A nanobody against a Flavobacteriaceae DUF4377 protein

The surface covered by this nanobody was a strongly acidic patch on a DUF4377 domain-containing protein from Flavobacteriaceae. It spanned several strands, the loops around them and a short helix, with tyrosines and small nonpolar side chains scattered among the aspartates and glutamates. All structures and binding effects described here came from computation, with no measurement behind them.

Target sequence: MKTIFFMFLSLTALMGKPTIQDSVVEATYNGYVDEMYEFTDADGSTYGFAEIEASAAQKYDLDSTDLVGKLFRVTYKMDTAVDEEDEEYDIYVIVDLKVLE

Starting nanobody: QVQLVESGGGSVQAGGSLRLSCAASGYTLKYYTIGWFRQAPGKEREGVAALDIRGGKTYYADSVKGRFTVSLDNAKNTVYLQMNSLKPEDTALYYCAALWRRNGRKLDPEEYDYWGQGTQVTVSA

Here is the predicted structure of the unmutated complex.
Amino acid sequence: MKTIFFMFLSLTALMGKPTIQDSVVEATYNGYVDEMYEFTDADGSTYGFAEIEASAAQKYDLDSTDLVGKLFRVTYKMDTAVDEEDEEYDIYVIVDLKVLE
Amino acid sequence: QVQLVESGGGSVQAGGSLRLSCAASGYTLKYYTIGWFRQAPGKEREGVAALDIRGGKTYYADSVKGRFTVSLDNAKNTVYLQMNSLKPEDTALYYCAALWRRNGRKLDPEEYDYWGQGTQVTVSA
């Protein structure tokens, strides 16, 4: 029992130092809504991104109304934000964008 | 890659006013938070005020609320710090700094990526 438990923990540790691993979703851009970049995937799930990294912002200006309704491959990560009371909360950050034809 | 240049520092008597300017070049400001920081001799650098350019939200240290106002001139790519009712304890080297728009602590100098060279403000009793 304990030996199996240690082997399981060793396998988790052998995954090594975590590489920053971004997530990817294909979703349609809805616009800048309620201080978030809002996207909806084919399943109807809505994604709200509080921030966008410089590299993605340089490729596409999501303030352009011409981009609303376009399908993107969105590369993103989770990060932590802090409110004015020093309370932490999770946000999602756009790391990369690619418009899909 | 933003470059920042402060100006407008100087000497005033207590109760006076100054306006500092933070001129930015090399990149558009709309994705940045611009923060004002100060450092008095023998003290750590502390946050004074910040402006989230895109959201328009302002942040102030308690010691300056009601006396200092941060604002933007978008055409000149310049952020201002209007300092009113100045006190001798406001004497410091004032810096502007830029943070790519992140949901971090806006008055924490460790959050900021780009820094100006500073402008001296001296307030006489």

Residues were numbered sequentially along each chain, without an antibody numbering scheme. Each variant was built on the template, meaning the best design up to that point, and compared with it. All swaps were in the binder.

In the starting model, the binder's CDR1 laid Tyr27 against target Gln58 and Tyr31 against target Ile52 and Ala57, while Lys30 formed salt bridges with target Asp61 and Asp63. From CDR2, Arg54 reached target Tyr32, Tyr37 and Asp63, and Lys57 paired with target Glu84. CDR3 placed Trp100 by the target's helix, and the following residues ran past target Ala50 and Glu51 toward Val82 and Asp86.

The first variant, p.Arg54Lys/p.Asn103Glu, had far weaker predicted binding, and the complex could not be modelled reliably. Binder Arg54 had rested against target Tyr32, hydrogen-bonded to Tyr37 and formed a salt bridge with Asp63. Lysine kept the charge but lacked the flat guanidinium group suited to doing all of this at once. Binder Asn103 had lain against target Ala81, with backbone hydrogen bonds to Glu51 and Val82, so glutamate there brought negative charge into acidic surroundings. Either swap could have been responsible.

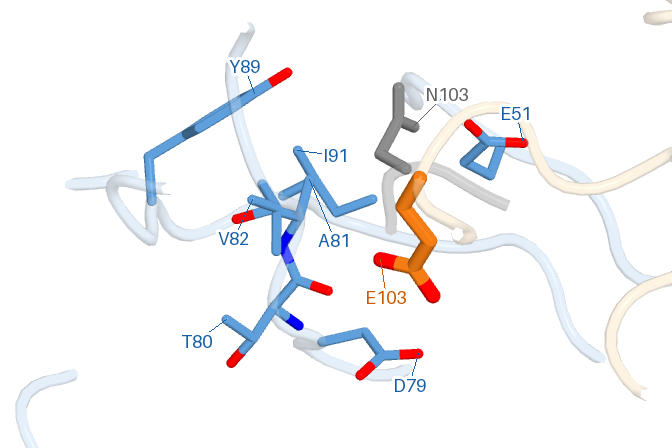
The p.Asn103Glu site with nearby target residues including Glu51, Ala81 and Val82, showing the old side chain in gray, the new one in orange and the target's residues in blue. Here and below, any dashes link polar atoms that lie close in one sampled model; the text goes by what most predictions agree on, which may be fewer bonds.

With p.Arg54Leu/p.Arg105Phe, predicted binding was much weaker, and no dependable arrangement of the chains emerged. Binder Arg105 in CDR3 had leaned on target Val82 and paired with Asp86. Leucine and phenylalanine offered nonpolar surface, but neither could replace a salt bridge to an aspartate. The cost could not be divided between them.

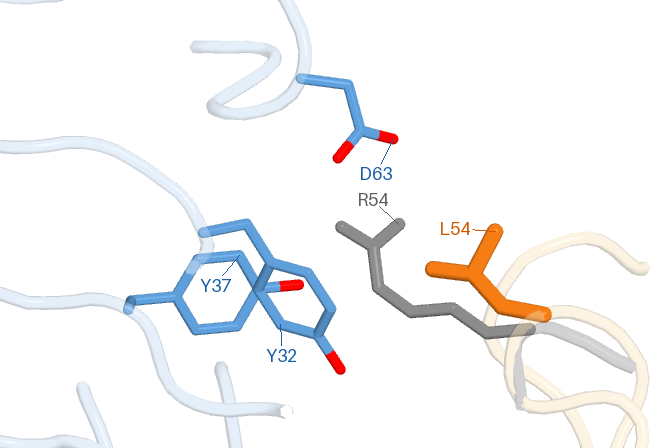
The p.Arg54Leu swap overlaid on the template's pose, with target Tyr32, Tyr37 and Asp63.

On its own, p.Arg54Ala was expected to hurt badly. The binder's placement became uncertain once this side chain was cut to a methyl group, too short to span target Tyr32, Tyr37 and Asp63. This isolated Arg54 as an important residue, and suggested that losing it might have been enough to explain the preceding pairs.

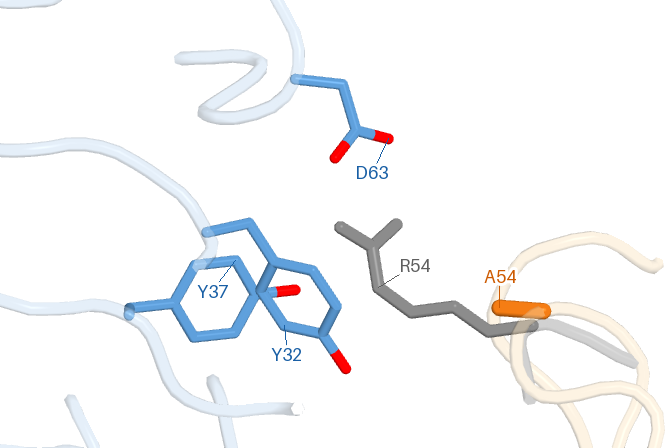
Target Tyr32, Tyr37 and Asp63 around p.Arg54Ala, superimposed on the template's pose.

The CDR2 pair p.Arg54Tyr/p.Tyr59Asn left predicted binding far weaker, with no trustworthy model of the complex. Tyrosine at 54 could in principle have stacked with the target's tyrosines, but it had no positive charge for Asp63. Binder Tyr59 had only grazed target Glu84, and the effect of shrinking it could not be separated from the loss of the arginine.

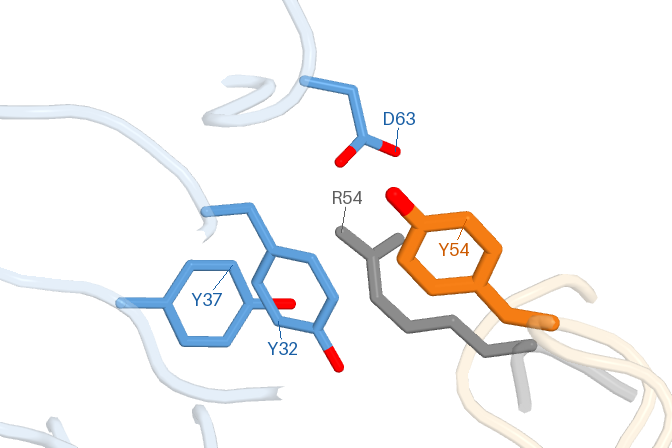
The p.Arg54Tyr swap placed on the template's pose, beside target Tyr32, Tyr37 and Asp63.

In CDR1, p.Tyr31Trp was expected to hurt greatly. Binder Tyr31 had fitted against target Ile52 and Ala57, whereas the tryptophan variant found no convincing position on the target. The wider indole may have suited this small nonpolar spot less well, although there were no reliable new contacts to confirm that.

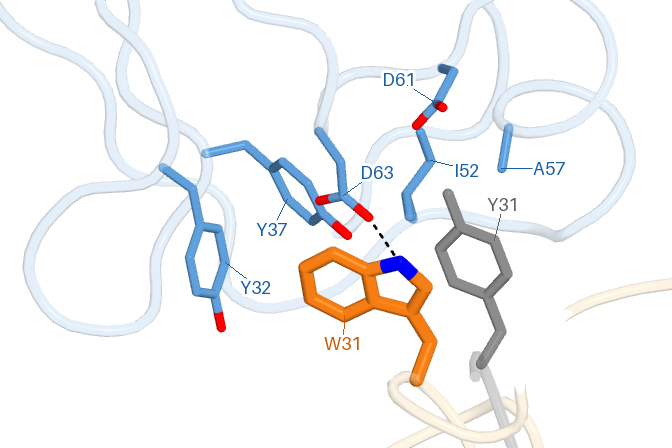
The p.Tyr31Trp site among target residues including Ile52, Ala57, Asp61 and Asp63.

For p.Tyr27His/p.Arg105His, predicted binding fell steeply and the docking was unresolved. Binder Tyr27 had lain against target Gln58, and Arg105 had reached target Val82 and Asp86. Histidine, shorter and mostly uncharged at neutral pH, was an unlikely substitute in the Asp86 salt bridge, but neither swap was tested apart from the other.

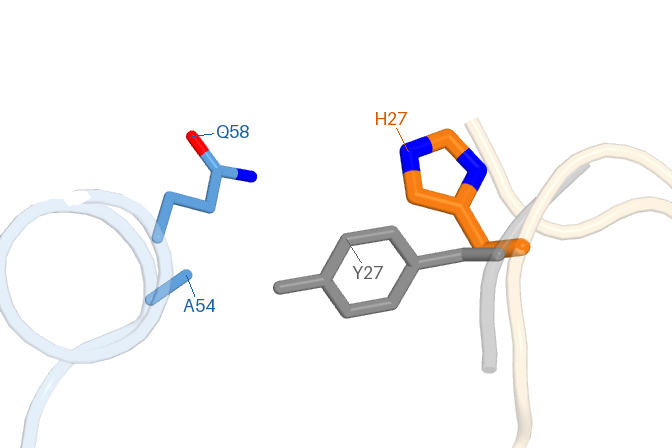
The p.Tyr27His swap laid over the template's pose, near target Ala54 and Gln58.

The single swap p.Trp100His made predicted binding much weaker and left the binding mode in doubt. Binder Trp100 had covered target Glu53, Ala54 and Ala57 while hydrogen-bonding to the backbone of Ile52. Histidine also had a ring NH, but its smaller, more polar ring probably could not reach that backbone and cover the helix alanines together. The starting design was still the template.

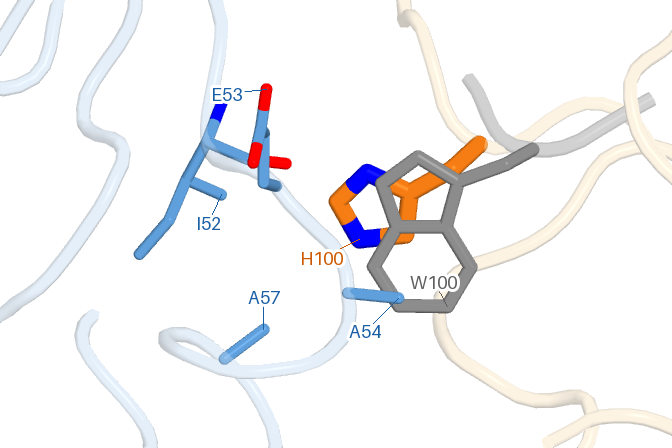
The p.Trp100His site with target Ile52, Glu53, Ala54 and Ala57.

Further along CDR3, p.Gly104Leu gave far stronger predicted binding. Glycine had made no lasting contact, and leucine only brushed target Thr80 and Val82, so most of the change lay elsewhere. Binder Arg102 left target Glu51 to hydrogen-bond with Tyr32 and form a salt bridge with Glu35, while binder Arg101 settled against Glu51. Binder Tyr31 lost its contact with target Ile52, and binder Lys57 its bridge to target Glu84. Replacing a flexible glycine plausibly steadied the loop in a shape that presented its arginines better. This variant became the template.

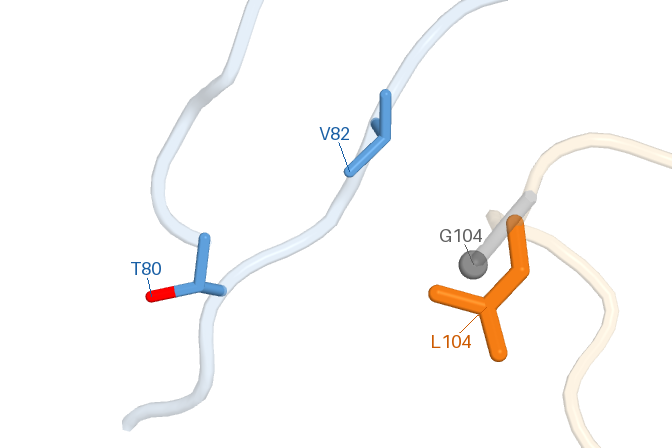
The p.Gly104Leu site next to target Thr80 and Val82.

At the same position, p.Leu104Tyr was expected to hurt considerably. Tyrosine did not keep even leucine's light contact with target Thr80 and Val82. Binder Asn103 no longer nestled against target Glu51, though binder Tyr31 regained target Ile52. Simply avoiding glycine was therefore not enough, and the site appeared to favor a medium aliphatic side chain over a long aromatic one.

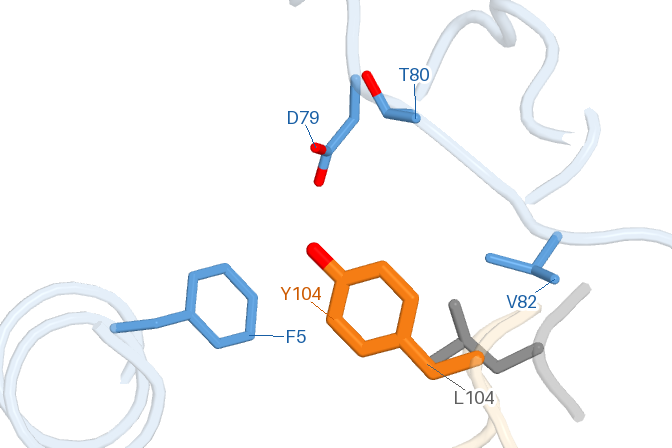
The p.Leu104Tyr site with target Phe5, Asp79, Thr80 and Val82.

After p.Lys106Gly, predicted binding was far weaker and the model could no longer place the binder with any certainty. Binder Lys106 had held no persistent contact with the target, so no lost interaction explained this. Added flexibility in CDR3, or less positive charge near an acidic surface, were possible causes.

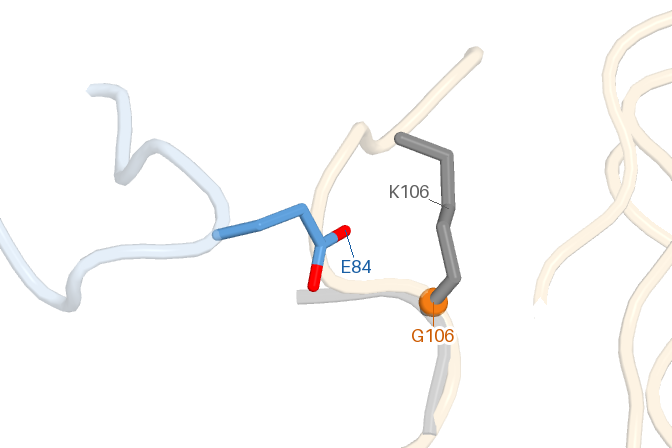
The p.Lys106Gly swap mapped onto the template's pose, with target Glu84.

The combination p.Tyr59Phe/p.Asp113Tyr was expected to hurt severely, and it yielded no credible complex. Binder Tyr59, which lost only its hydroxyl, had been in marginal contact with target Glu84, and binder Asp113 in CDR3 had not engaged the target consistently. These contacts did not account for the result, and it could not be pinned on either swap.

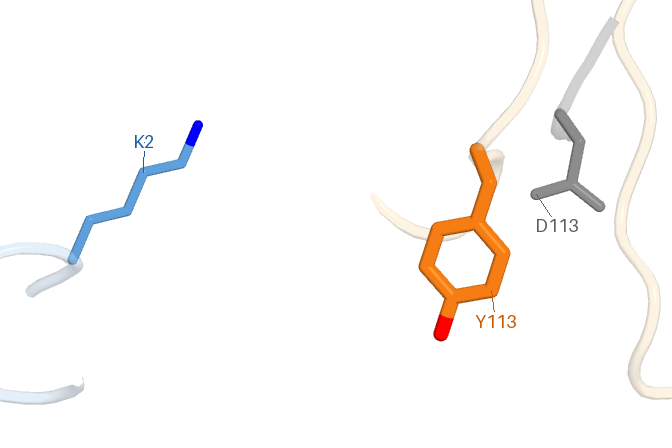
The p.Asp113Tyr site with target Lys2.

Back in CDR1, p.Tyr27Lys produced much weaker predicted binding, without a well-defined orientation on the target. The binder's ring had rested on the neutral target Gln58, and it was unclear why lysine was so poorly tolerated. Adding positive charge was evidently not a general recipe, even against this acidic protein.

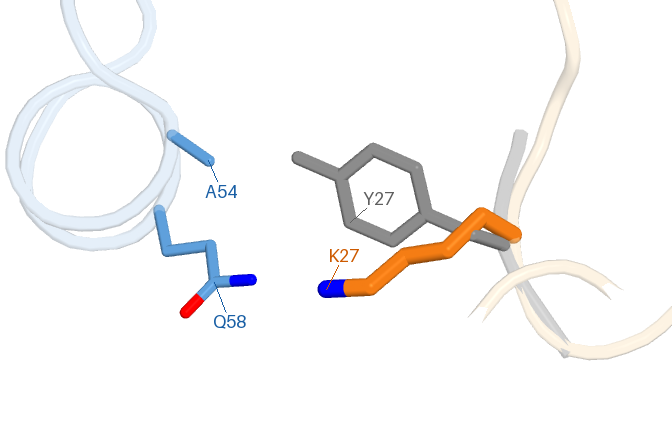
The p.Tyr27Lys swap superimposed on the template's pose, with target Ala54 and Gln58.

With p.Tyr27Ser/p.Lys57Arg, predicted binding was stronger. Binder Ser27 gave up the contact with target Gln58, showing that a ring there was dispensable, at least in this pairing. Binder Lys57 had been without a stable partner in the template, whereas Arg57 formed a salt bridge with target Glu35, probably aided by its longer reach and broad charged tip. That bridge was an attractive explanation, but neither swap was isolated. Both were carried into the new template.

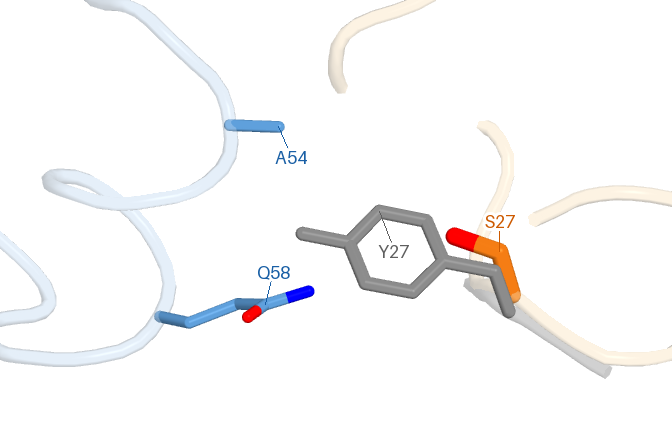
The p.Tyr27Ser site beside target Ala54 and Gln58.

On this template, p.Tyr31Trp was tried again and was expected to hurt, though less than before. Tryptophan lay against target Ala57 just as tyrosine had. The larger ring gained no new partner, and the contacts did not reveal why it fared worse. Tyrosine was preferred in both backgrounds.

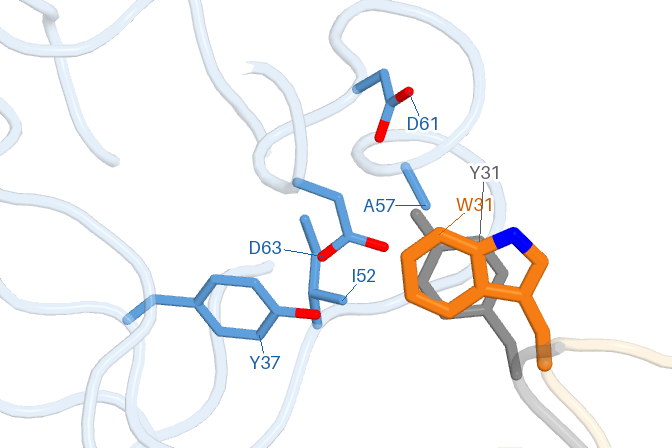
The p.Tyr31Trp site with target Tyr37, Ile52, Ala57, Asp61 and Asp63.

The CDR2 swap p.Tyr59Asp weakened predicted binding. By this stage binder Tyr59 sat against target Glu84, and aspartate lost that contact. A hydrogen bond from binder Asn103 to target Tyr89 also disappeared. The short side chain probably could not replace the ring's surface, and its negative charge offered no attraction to a glutamate.

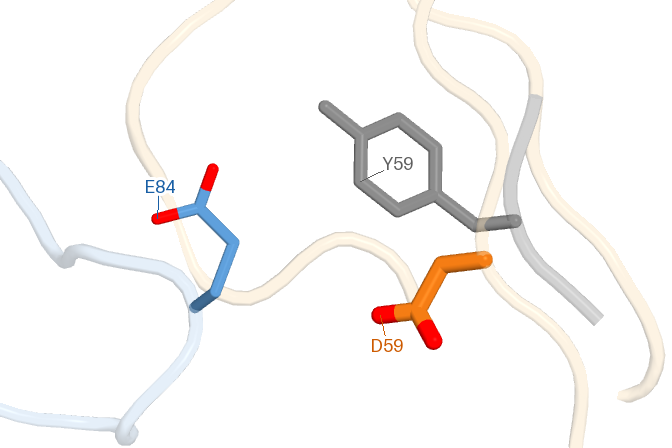
The p.Tyr59Asp site and target Glu84.

Late in CDR3, p.Glu111Tyr was expected to help. Binder Glu111 had made no regular contact, and tyrosine only skimmed target Val82. Nearby, however, binder Leu104 now rested properly against Val82, and binder Lys106 formed a salt bridge with target Glu84, while the hydrogen bond from binder Asn103 to target Tyr89 was lost. Removing a negative charge may have freed Lys106 to face the target, and the ring may have supported the loop. The swap joined the template.

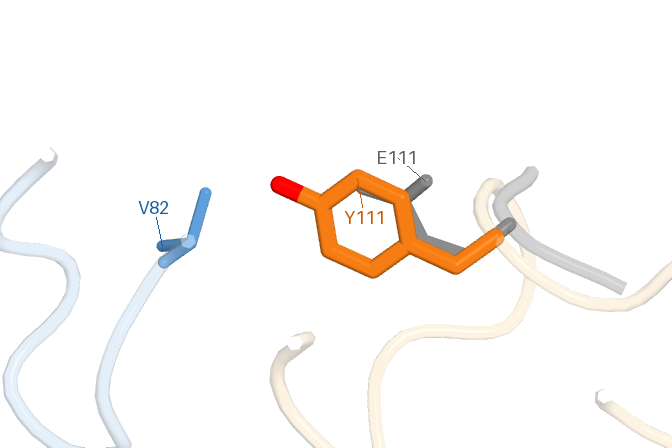
The p.Glu111Tyr site near target Val82.

For p.Tyr59Ser, predicted binding was far weaker. Serine lost the tyrosine's contact with target Glu84, and CDR3 shifted as well. Binder Arg102 lost its hydrogen bond to target Tyr32, Leu104 its contact with target Val82, and Lys106 its backbone hydrogen bond to target Glu84. Gains between binder Tyr31 and target Ile52, and between binder Asn103 and target Ala81, did not compensate. Since neutral serine hurt as well as aspartate, the missing ring seemed a better common explanation than charge repulsion.

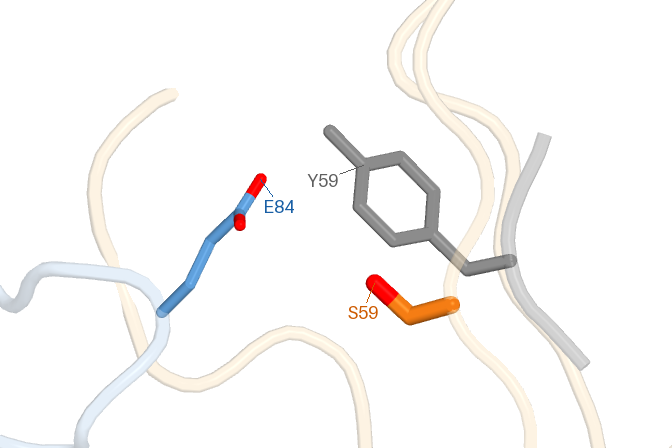
The p.Tyr59Ser site and target Glu84.

The best design overall carried p.Tyr27Ser/p.Lys57Arg/p.Gly104Leu/p.Glu111Tyr. Its predicted binding was far stronger than that of the starting nanobody, and its interface was modelled with confidence.

Final nanobody: QVQLVESGGGSVQAGGSLRLSCAASGSTLKYYTIGWFRQAPGKEREGVAALDIRGGRTYYADSVKGRFTVSLDNAKNTVYLQMNSLKPEDTALYYCAALWRRNLRKLDPEYYDYWGQGTQVTVSA

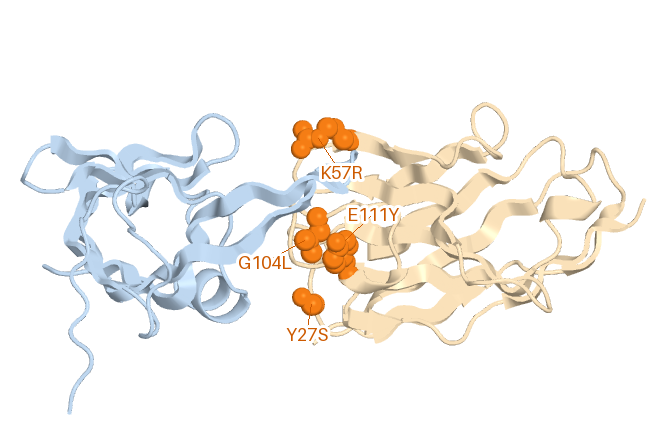
The whole final complex, with the target in pale blue, the binder in pale orange and the side chains that differ from the start as orange spheres.

Against this target, the predictions favored positive side chains placed where they could reach particular carboxylates. Binder Arg54 served target Asp63 together with Tyr32 and Tyr37, and every variant that replaced it fared much worse. Binder Arg57 and Arg102 met target Glu35, and binder Lys106 met target Glu84. The final model also paired binder Lys30 with target Asp61 and Asp63, Arg101 with target Glu51 and Asp79, and Arg105 with target Asp86, while binder Asn103 hydrogen-bonded to target Glu51 and the Val82 backbone. Of these residues, Lys30, Arg101, Arg102, Asn103 and Arg105 were never changed alone, so their individual worth remained an inference.

Among the charges, the predictions favored uncharged side chains of the right size: binder Trp100 over the target's helix, Tyr31 against target Ala57, Tyr59 against target Glu84, and Leu104 against target Val82, with tyrosine preferred to glutamate at binder position 111. They argued against shrinking binder residues 54, 59 or 100, enlarging Tyr31 or Leu104, placing glycine at 104 or 106, and putting lysine at 27.